The target was a cold-shock protein from unclassified Deltaproteobacteria.

Target sequence: MSKRVGRIRWFNAQKGYGFVLEDGQEDDIFLHYSAIQSPGYKVLEQGQRVVFWLEATDKGPVAHDVVPIEED

Starting nanobody, numbered sequentially along the chain: QVQLQESGGGLVQAGDSLRLSCAASGRTFSINAMGWFRQAPGKEREFVAASASGTKYADSVKGRFTISRNNAKNTVYLQMNSLKPEDTAVYYCVADSTDYMPAAIYEIAYDYWGQGTQVTVSS

Structure prediction before any mutation:
């Protein structure tokens, strides 16, 4: 199992959830704010580059251990 | 500040059709998404259908159920054809101000929930 790289596609800070789009992929990956591993605010903006682990679930892929990273 | 009232549930036979309605009242100008979830006895609540900028259906109901809206009446409908015993559940109307279709299948996306209407399909 290796970490994946992607960007925040959409995030609703008020409700605490959003979606990640993995580099080179078409499908959105669900993200709950509790999966964000960043000190301070657990809100990520659209376009924020992230690394994460992918978990397959009955409702589709879910991101966890999400860490914001700088642009290349 | 939005209230949802479901109607149209009941007891039917397998193969029958049934149409659910859900009327929204209150501050309805902010509603962009409406849809349906259901919960069978002893099971987790699951997504059925949603209408917003597009439509989305659970795989288990695709081809049998049709969601539609009358925006002038702030009402969403669920036409349920070819009903099966597995469709037996309490059906909940949902609504939200967000219009982001990938979110439509998740309960966390919806601020407003109706009380539910029972649909029972006998074999």
């Amino acid at each position: 199992m290796s970490k994946r790289v992607g960007r925040i596609r959409w995030f609703n800070a008020q409700k605490g959830y959003g979606f990640v789009l993995e580099d080179g992929q078409e499908d959105d990956i669900f993200l709950h704010y509790s999966a964000i591993q960043s000190p301070g605010y657990k809100v990520l903006e659209q376009g924020q580059r992230v690394v994460f682990w992918l978990e397959a679930t009955d409702k589709g892929p879910v991101a966890h251990d999400v860490v914001p990273i700088e642009e290349d | 500040q939005v209230q949802l009232q479901e109607s149209g549930g009941g007891l039917v036979q397998a193969g029958d059709s049934l149409r659910l309605s859900c009327a929204a009242s209150g501050r309805t100008f902010s509603i962009n998404a409406m849809g349906w979830f259901r919960q069978a006895p002893g099971k987790e609540r699951e997504f059925v259908a949603a209408s917003a900028s597009g439509t989305k259906y659970a795989d288990s109901v695709k081809g049998r159920f049709t969601i539609s809206r009358n925006n002038a009446k702030n009402t969403v409908y669920l036409q349920m054809n070819s009903l099966k015993p597995e469709d037996t559940a309490v059906y909940y109307c949902v609504a939200d101000s967000t219009d982001y279709m990938p979110a439509a299948i998740y309960e966390i996306a919806y601020d407003y929930w109706g009380q539910g209407t029972q649909v029972t399909v006998s074999s």

Every structure and outcome here reflects a computational prediction of the interface, not a laboratory measurement.

The first candidate changed tyrosine 110 to tryptophan in the nanobody's CDR3 loop, and the predicted result was a much worse binder. Tyr110 had only grazed the target's Lys15, and with tryptophan no reliable complex could be modelled. So marginal a contact did not explain the loss, and the starting sequence remained the working design.

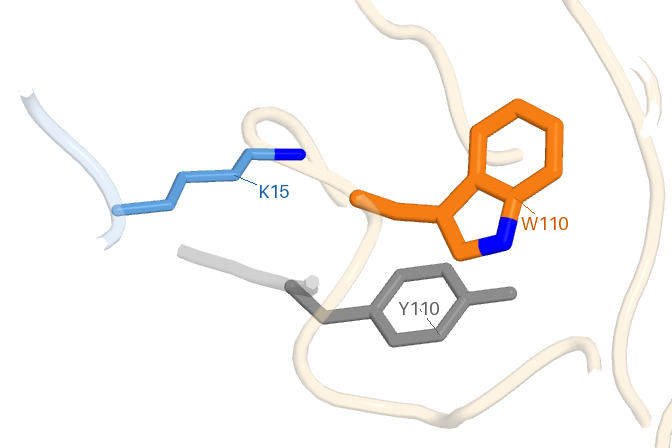
Tyrosine 110 to tryptophan near the target's Lys15, with the old side chain in gray, the new one in orange and target residues in blue. Here and below, any dashes link polar atoms that lie close in one sampled model; a bond that most other predictions lack is treated as absent in the text.

Under the mutation of alanine 109 to leucine, the modelled interface became far weaker. Ala109 had hydrogen-bonded through its backbone to the target's Lys15, whereas the leucine variant found no dependable binding position. Leucine has the same backbone groups, so its bulk was the likely difficulty.

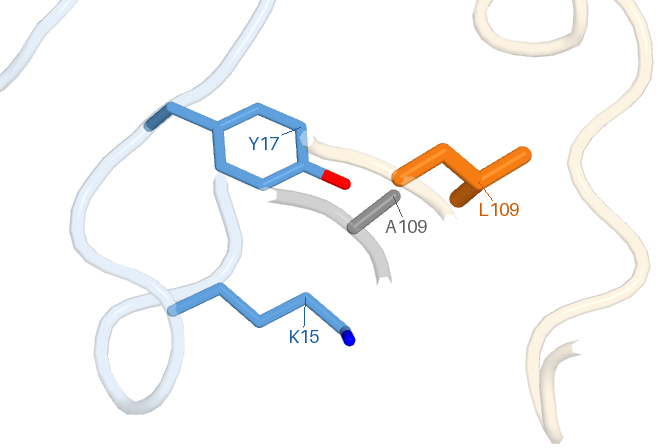
Alanine 109 to leucine, with the target's Lys15 and Tyr17.

With proline 102 changed to serine, predicted binding rose. Proline had rested against the target's Phe19 and Asp28. Serine kept both contacts and added a hydrogen bond to Asp28, while the binder's Tyr100 also came to lie against that aspartate. A small hydroxyl-bearing side chain seemed to suit this spot, where an aromatic ring adjoins an acidic group. The candidate became the working design.

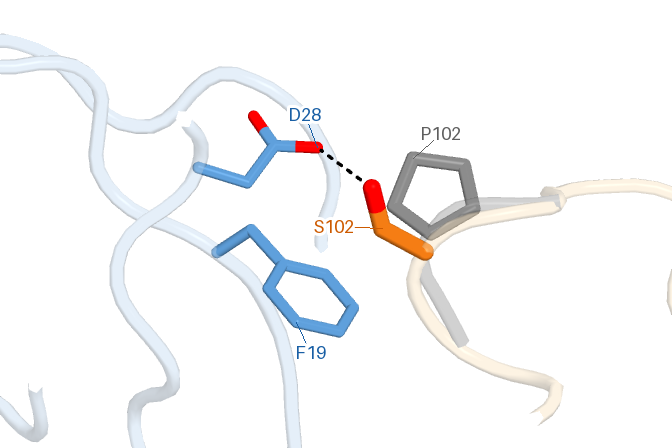
Proline 102 to serine beside the target's Phe19 and Asp28.

When alanine 103 was changed to methionine, the target was expected to be held much more weakly. The alanine had sat against the target's Tyr17 and Phe19, and the variant gave no credible complex. A methyl group lying so close to those rings probably left little room for a longer chain.

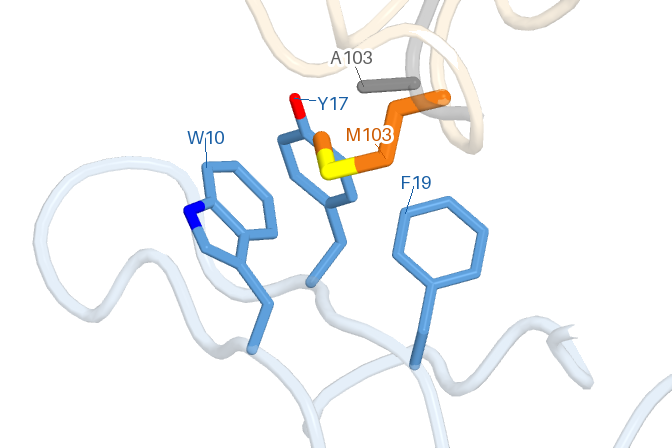
Alanine 103 to methionine, laid onto the earlier design's pose, with the target's Trp10, Tyr17 and Phe19.

With serine 102 changed to methionine, the binder was predicted to underperform the working design. Methionine still touched the target's Phe19 but lost both the packing and the hydrogen bond with Asp28, and the binder's Tyr100 no longer packed there either. New contacts from the binder's Ala103 to the target's Trp10, and from Ala109 to Tyr17, apparently did not compensate.

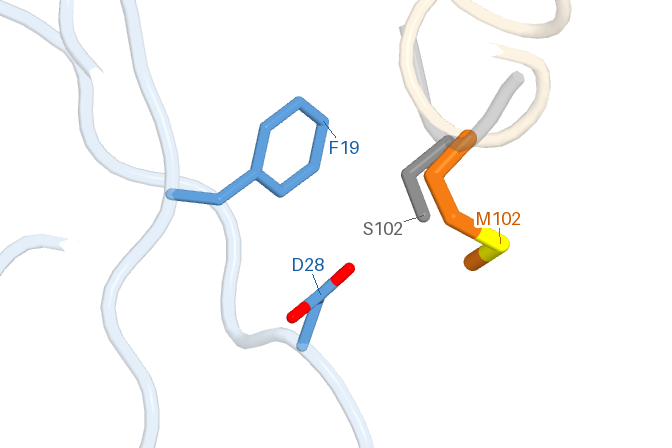
Serine 102 to methionine, with the target's Phe19 and Asp28.

Changing tyrosine 100 to leucine yielded a far looser binder in the prediction. The tyrosine had lain against the target's Trp10, Phe19 and Asp28 and hydrogen-bonded to the last of these. With leucine, no trustworthy arrangement emerged, so it was unclear whether lost contacts or the new branched shape were responsible.

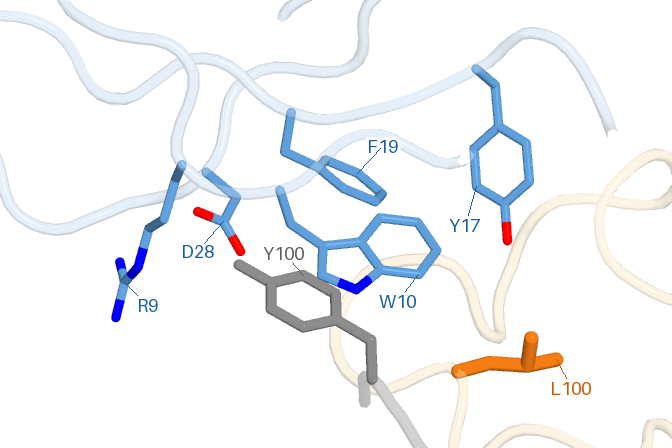
Tyrosine 100 to leucine, laid onto the earlier design's pose, with the target's Arg9, Trp10, Tyr17, Phe19 and Asp28.

Alanine 109 to valine gave what was computed to be a much worse binder. Valine preserved the backbone hydrogen bond to the target's Lys15 and reached Tyr17, but the binder's Ala103 and Ile108 both lost their hold on that ring. Together with the leucine result, this suggested that extra bulk at position 109 disturbed the fit of the surrounding loop.

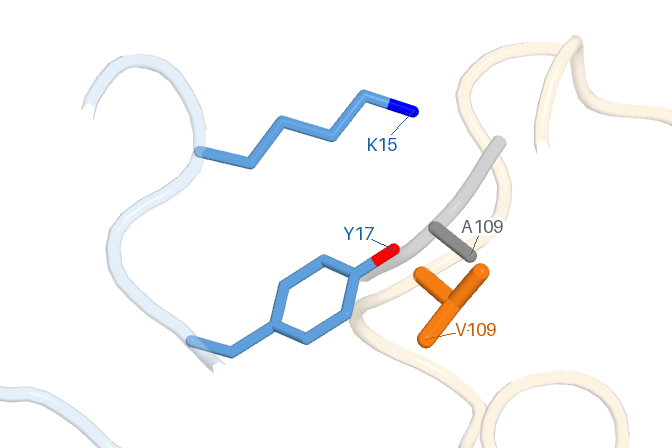
Alanine 109 to valine beside the target's Lys15 and Tyr17.

Under the mutation of alanine 103 to leucine, the predicted interface weakened greatly. The alanine's contacts with the target's Tyr17 and Phe19 gave way to a complex that could not be placed reliably. Branched and unbranched hydrophobic replacements had now fared alike, which pointed to a limit on size.

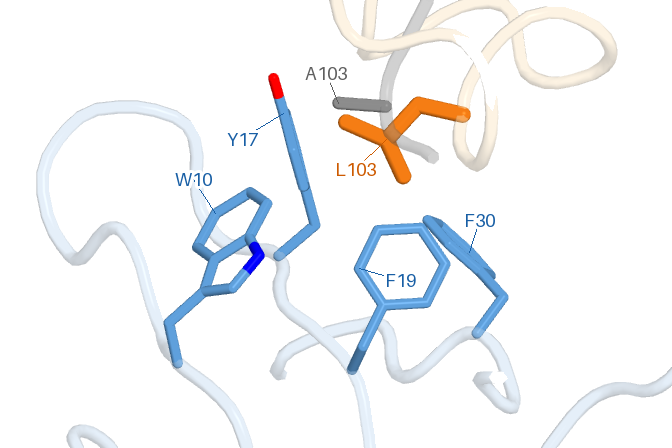
Alanine 103 to leucine, with the target's Trp10, Tyr17, Phe19 and Phe30.

With serine 102 changed to aspartate, modelled binding fell. Contact with the target's Phe19 survived, but the hydrogen bond to Asp28 was replaced by a close approach of like charges, which probably repelled each other. The binder's Tyr100 also stopped packing on Asp28. The binder's Ile105 and Tyr106 gained contact with the target's Lys59, and Ile108 with Lys15, without offsetting the loss.

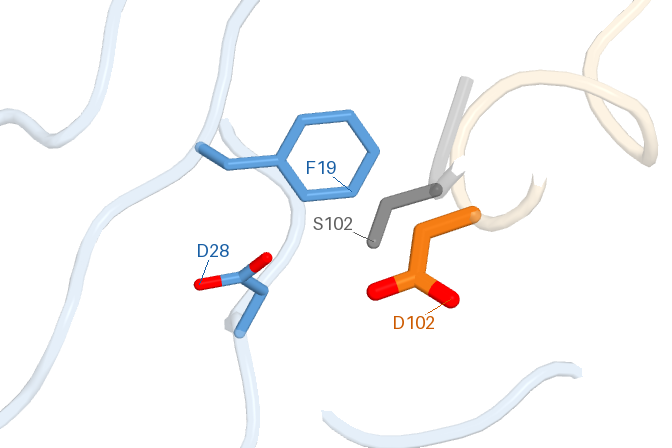
Serine 102 to aspartate next to the target's Phe19 and Asp28.

When tyrosine 106 was changed to glutamine, the target was predicted to be held far more weakly. Glutamine still met the target's Phe19 and Phe30, but the binder's Ser102 lost its contacts with Phe19 and Asp28, including the hydrogen bond. The binder's Asp99 gained a hydrogen bond to the target's Trp10, and Ala109 touched Tyr17. A flexible polar chain seemed a poor substitute for a ring in seating the loop on this aromatic surface.

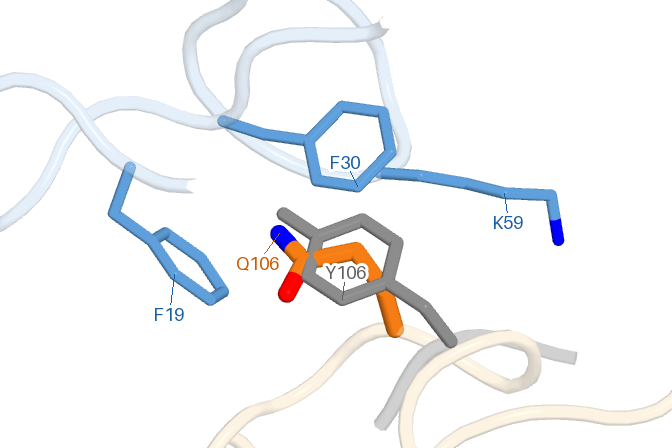
Tyrosine 106 to glutamine, with the target's Phe19, Phe30 and Lys59.

With tyrosine 110 changed to methionine, the binder appeared in the model to fall short of the working design. The faint contact with the target's Lys15 disappeared, and methionine made no lasting contact of its own, although the binder's Ala109 reached the target's Tyr17. These small shifts offered little explanation.

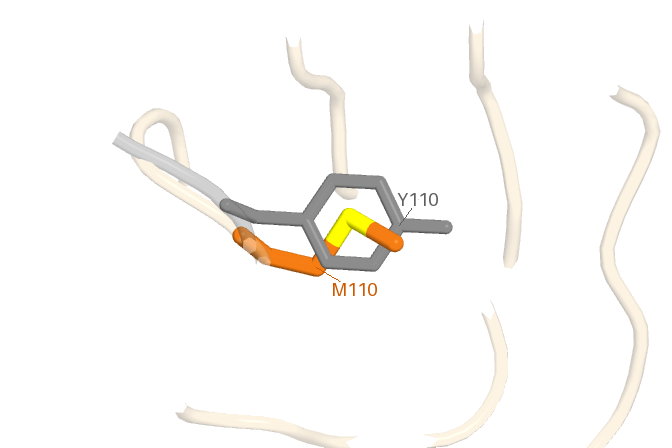
Tyrosine 110 to methionine, with no target residue close enough to be drawn.

Changing tyrosine 110 to glycine yielded a much looser predicted binder. Removing a side chain that scarcely reached the target's Lys15 left no convincing complex. Since larger, more flexible and absent side chains had all done worse, Tyr110 may have been supporting the shape of CDR3 itself.

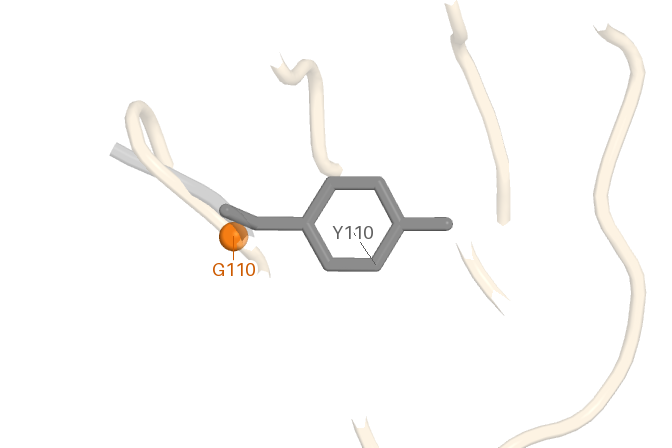
Tyrosine 110 to glycine, laid onto the earlier design's pose, with no target residue near enough to be drawn.

Tyrosine 106 to phenylalanine brought essentially no change in predicted binding. Phenylalanine lay against the target's Phe19 and Phe30 just as tyrosine had. Set beside the glutamine result, this implied that the ring mattered and the hydroxyl was dispensable. The working design kept its tyrosine.

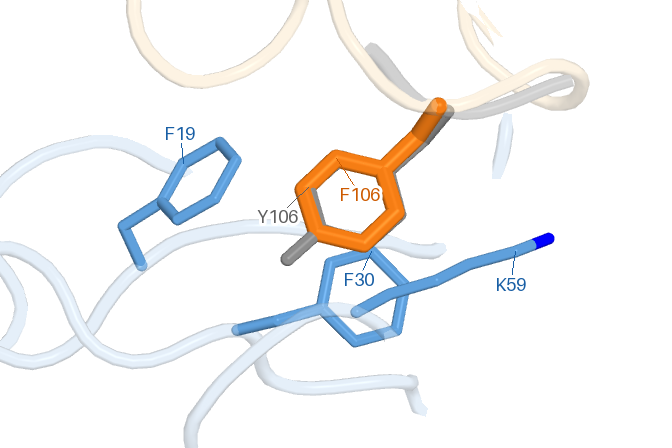
Tyrosine 106 to phenylalanine, with the target's Phe19, Phe30 and Lys59.

Under the mutation of isoleucine 108 to aspartate, the computed interface became much weaker. Isoleucine had nestled against the target's Tyr17 and Phe30, and the variant had no well-defined binding position. Aspartate removed hydrophobic surface and introduced a charge that would probably be costly to bury against those rings.

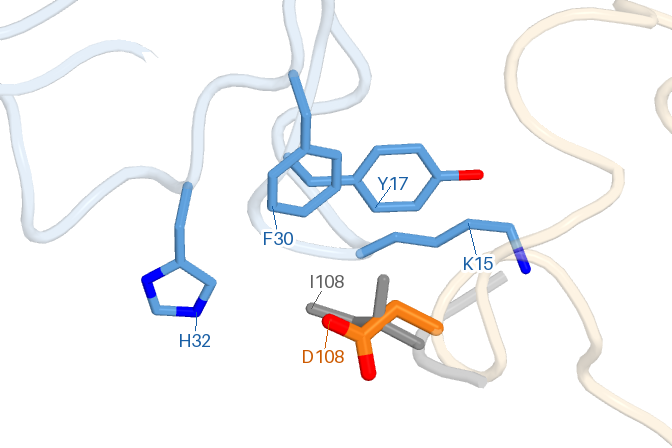
Isoleucine 108 to aspartate, with the target's Lys15, Tyr17, Phe30 and His32.

With tyrosine 100 changed to serine, predicted binding rose. Serine gave up the tyrosine's packing and hydrogen bond with the target's Asp28 and only brushed Trp10 and Phe19. Elsewhere, the binder's Ala103 gained contact with Trp10, and its Ile105 and Tyr106 with the target's Lys59. A small polar residue may have let the loop settle in a way that neither tyrosine nor leucine allowed. This mutation joined Ser102 in the working design.

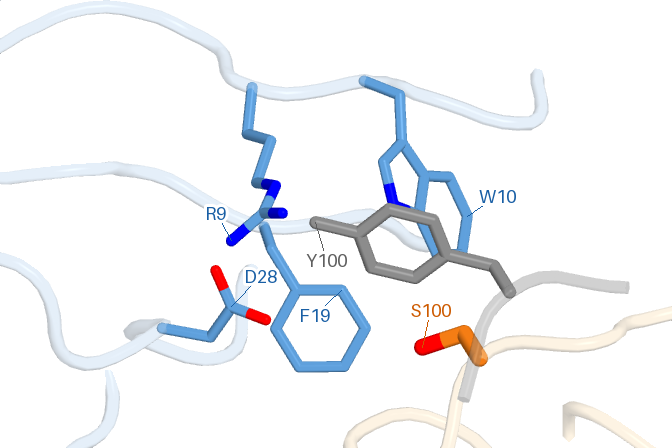
Tyrosine 100 to serine, with the target's Arg9, Trp10, Phe19 and Asp28.

When serine 102 was changed to arginine, the target was expected to be held more weakly. Arginine kept contact with the target's Phe19 and Asp28, but it hydrogen-bonded to the aspartate's backbone and formed no salt bridge. The binder's Ala103 lost the target's Trp10, and Tyr106 lost Phe19. Despite its complementary charge, the long side chain seemed to unseat its neighbors.

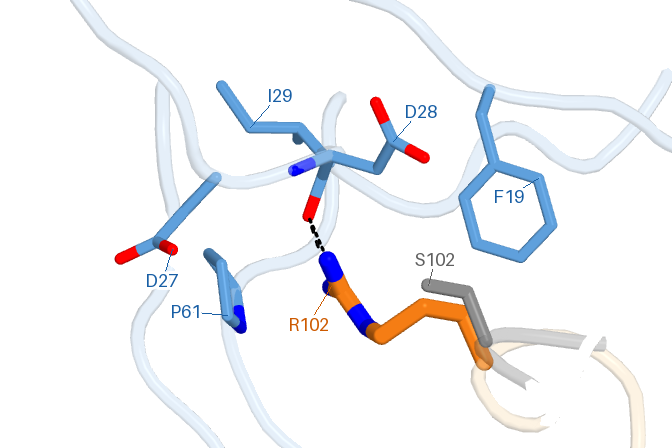
Serine 102 to arginine, with the target's Phe19, Asp27, Asp28, Ile29 and Pro61.

With isoleucine 105 changed to valine, the binder was predicted to outbind the working design. Both residues rested against the target's Lys59, whose side chain offers a hydrocarbon stretch for such packing. The shorter valine may have fitted more easily, though the unchanged contacts did not account for the gain. The mutation was carried forward.

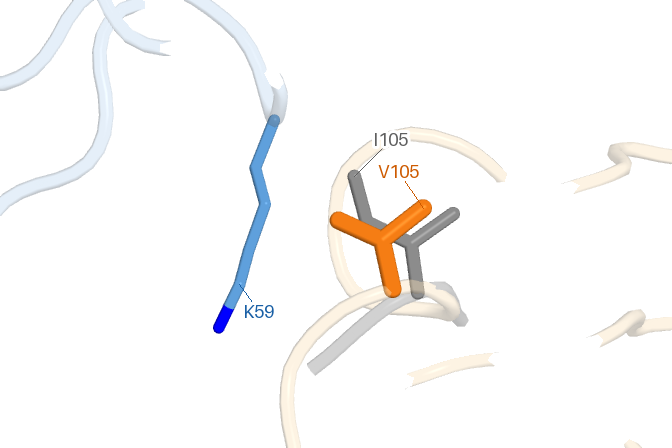
Isoleucine 105 to valine beside the target's Lys59.

Changing isoleucine 108 to alanine yielded a far looser binder in the model. In the working design, the isoleucine touched the target's Lys15, Tyr17 and Phe30, and shortening it left no reliable complex. Because alanine carries no charge, this loss and that with aspartate together suggested a need for substantial hydrophobic bulk.

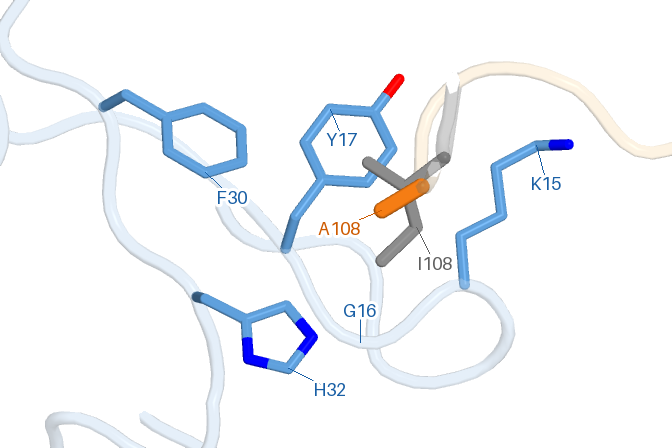
Isoleucine 108 to alanine, with the target's Lys15, Gly16, Tyr17, Phe30 and His32.

Serine 102 to threonine gave a worse predicted binder. Threonine retained the packing on the target's Phe19 and Asp28 and the hydrogen bond to Asp28, so the contacts did not explain the decline. Its extra methyl group may have been awkward in a tight space, and serine was kept.

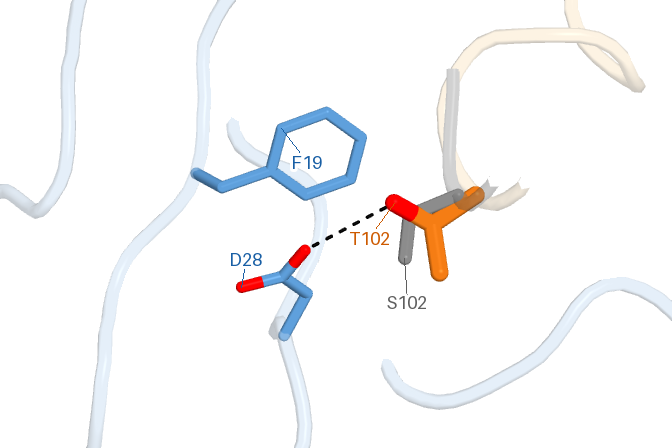
Serine 102 to threonine beside the target's Phe19 and Asp28.

The best design overall combined proline 102 to serine, tyrosine 100 to serine and isoleucine 105 to valine. It was predicted to bind far better than the starting nanobody, and its interface was modelled with confidence.

Final sequence: QVQLQESGGGLVQAGDSLRLSCAASGRTFSINAMGWFRQAPGKEREFVAASASGTKYADSVKGRFTISRNNAKNTVYLQMNSLKPEDTAVYYCVADSTDSMSAAVYEIAYDYWGQGTQVTVSS

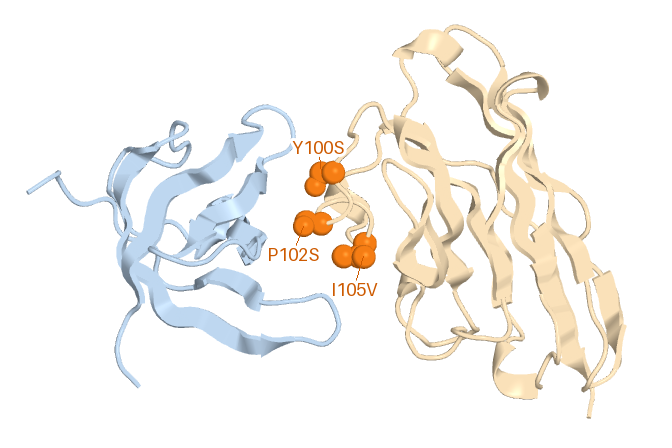
The whole final complex, with the target in pale blue, the binder in pale orange and the side chains that differ from the start as orange spheres.

The predictions favored a CDR3 loop fitted closely over the target's aromatic strand residues Tyr17, Phe19 and Phe30. On the binder, this called for a bulky hydrophobic isoleucine at 108, an aromatic ring at 106, whether tyrosine or phenylalanine, and small alanines at 103 and 109. Around that core, serine was preferred at 102, where it hydrogen-bonded to the target's Asp28, and valine at 105, against the target's Lys59. The target's Lys15 was held by the backbone of Ala109 and by salt bridges from the binder's Asp96 and Asp111, although those aspartates were never varied. Serine did best at 100 and tyrosine at 110, even though neither made much contact with the target.

The predictions disfavored enlarging the binder's residue 103 or 109, shrinking or charging 108, removing the ring at 106, placing leucine at 100 and replacing Tyr110. At 102, they went against both a negative charge facing the target's Asp28 and every larger side chain tried. Added contacts often accompanied weaker predicted binding, so the fit of the whole loop appeared to matter more than the reach of any one side chain.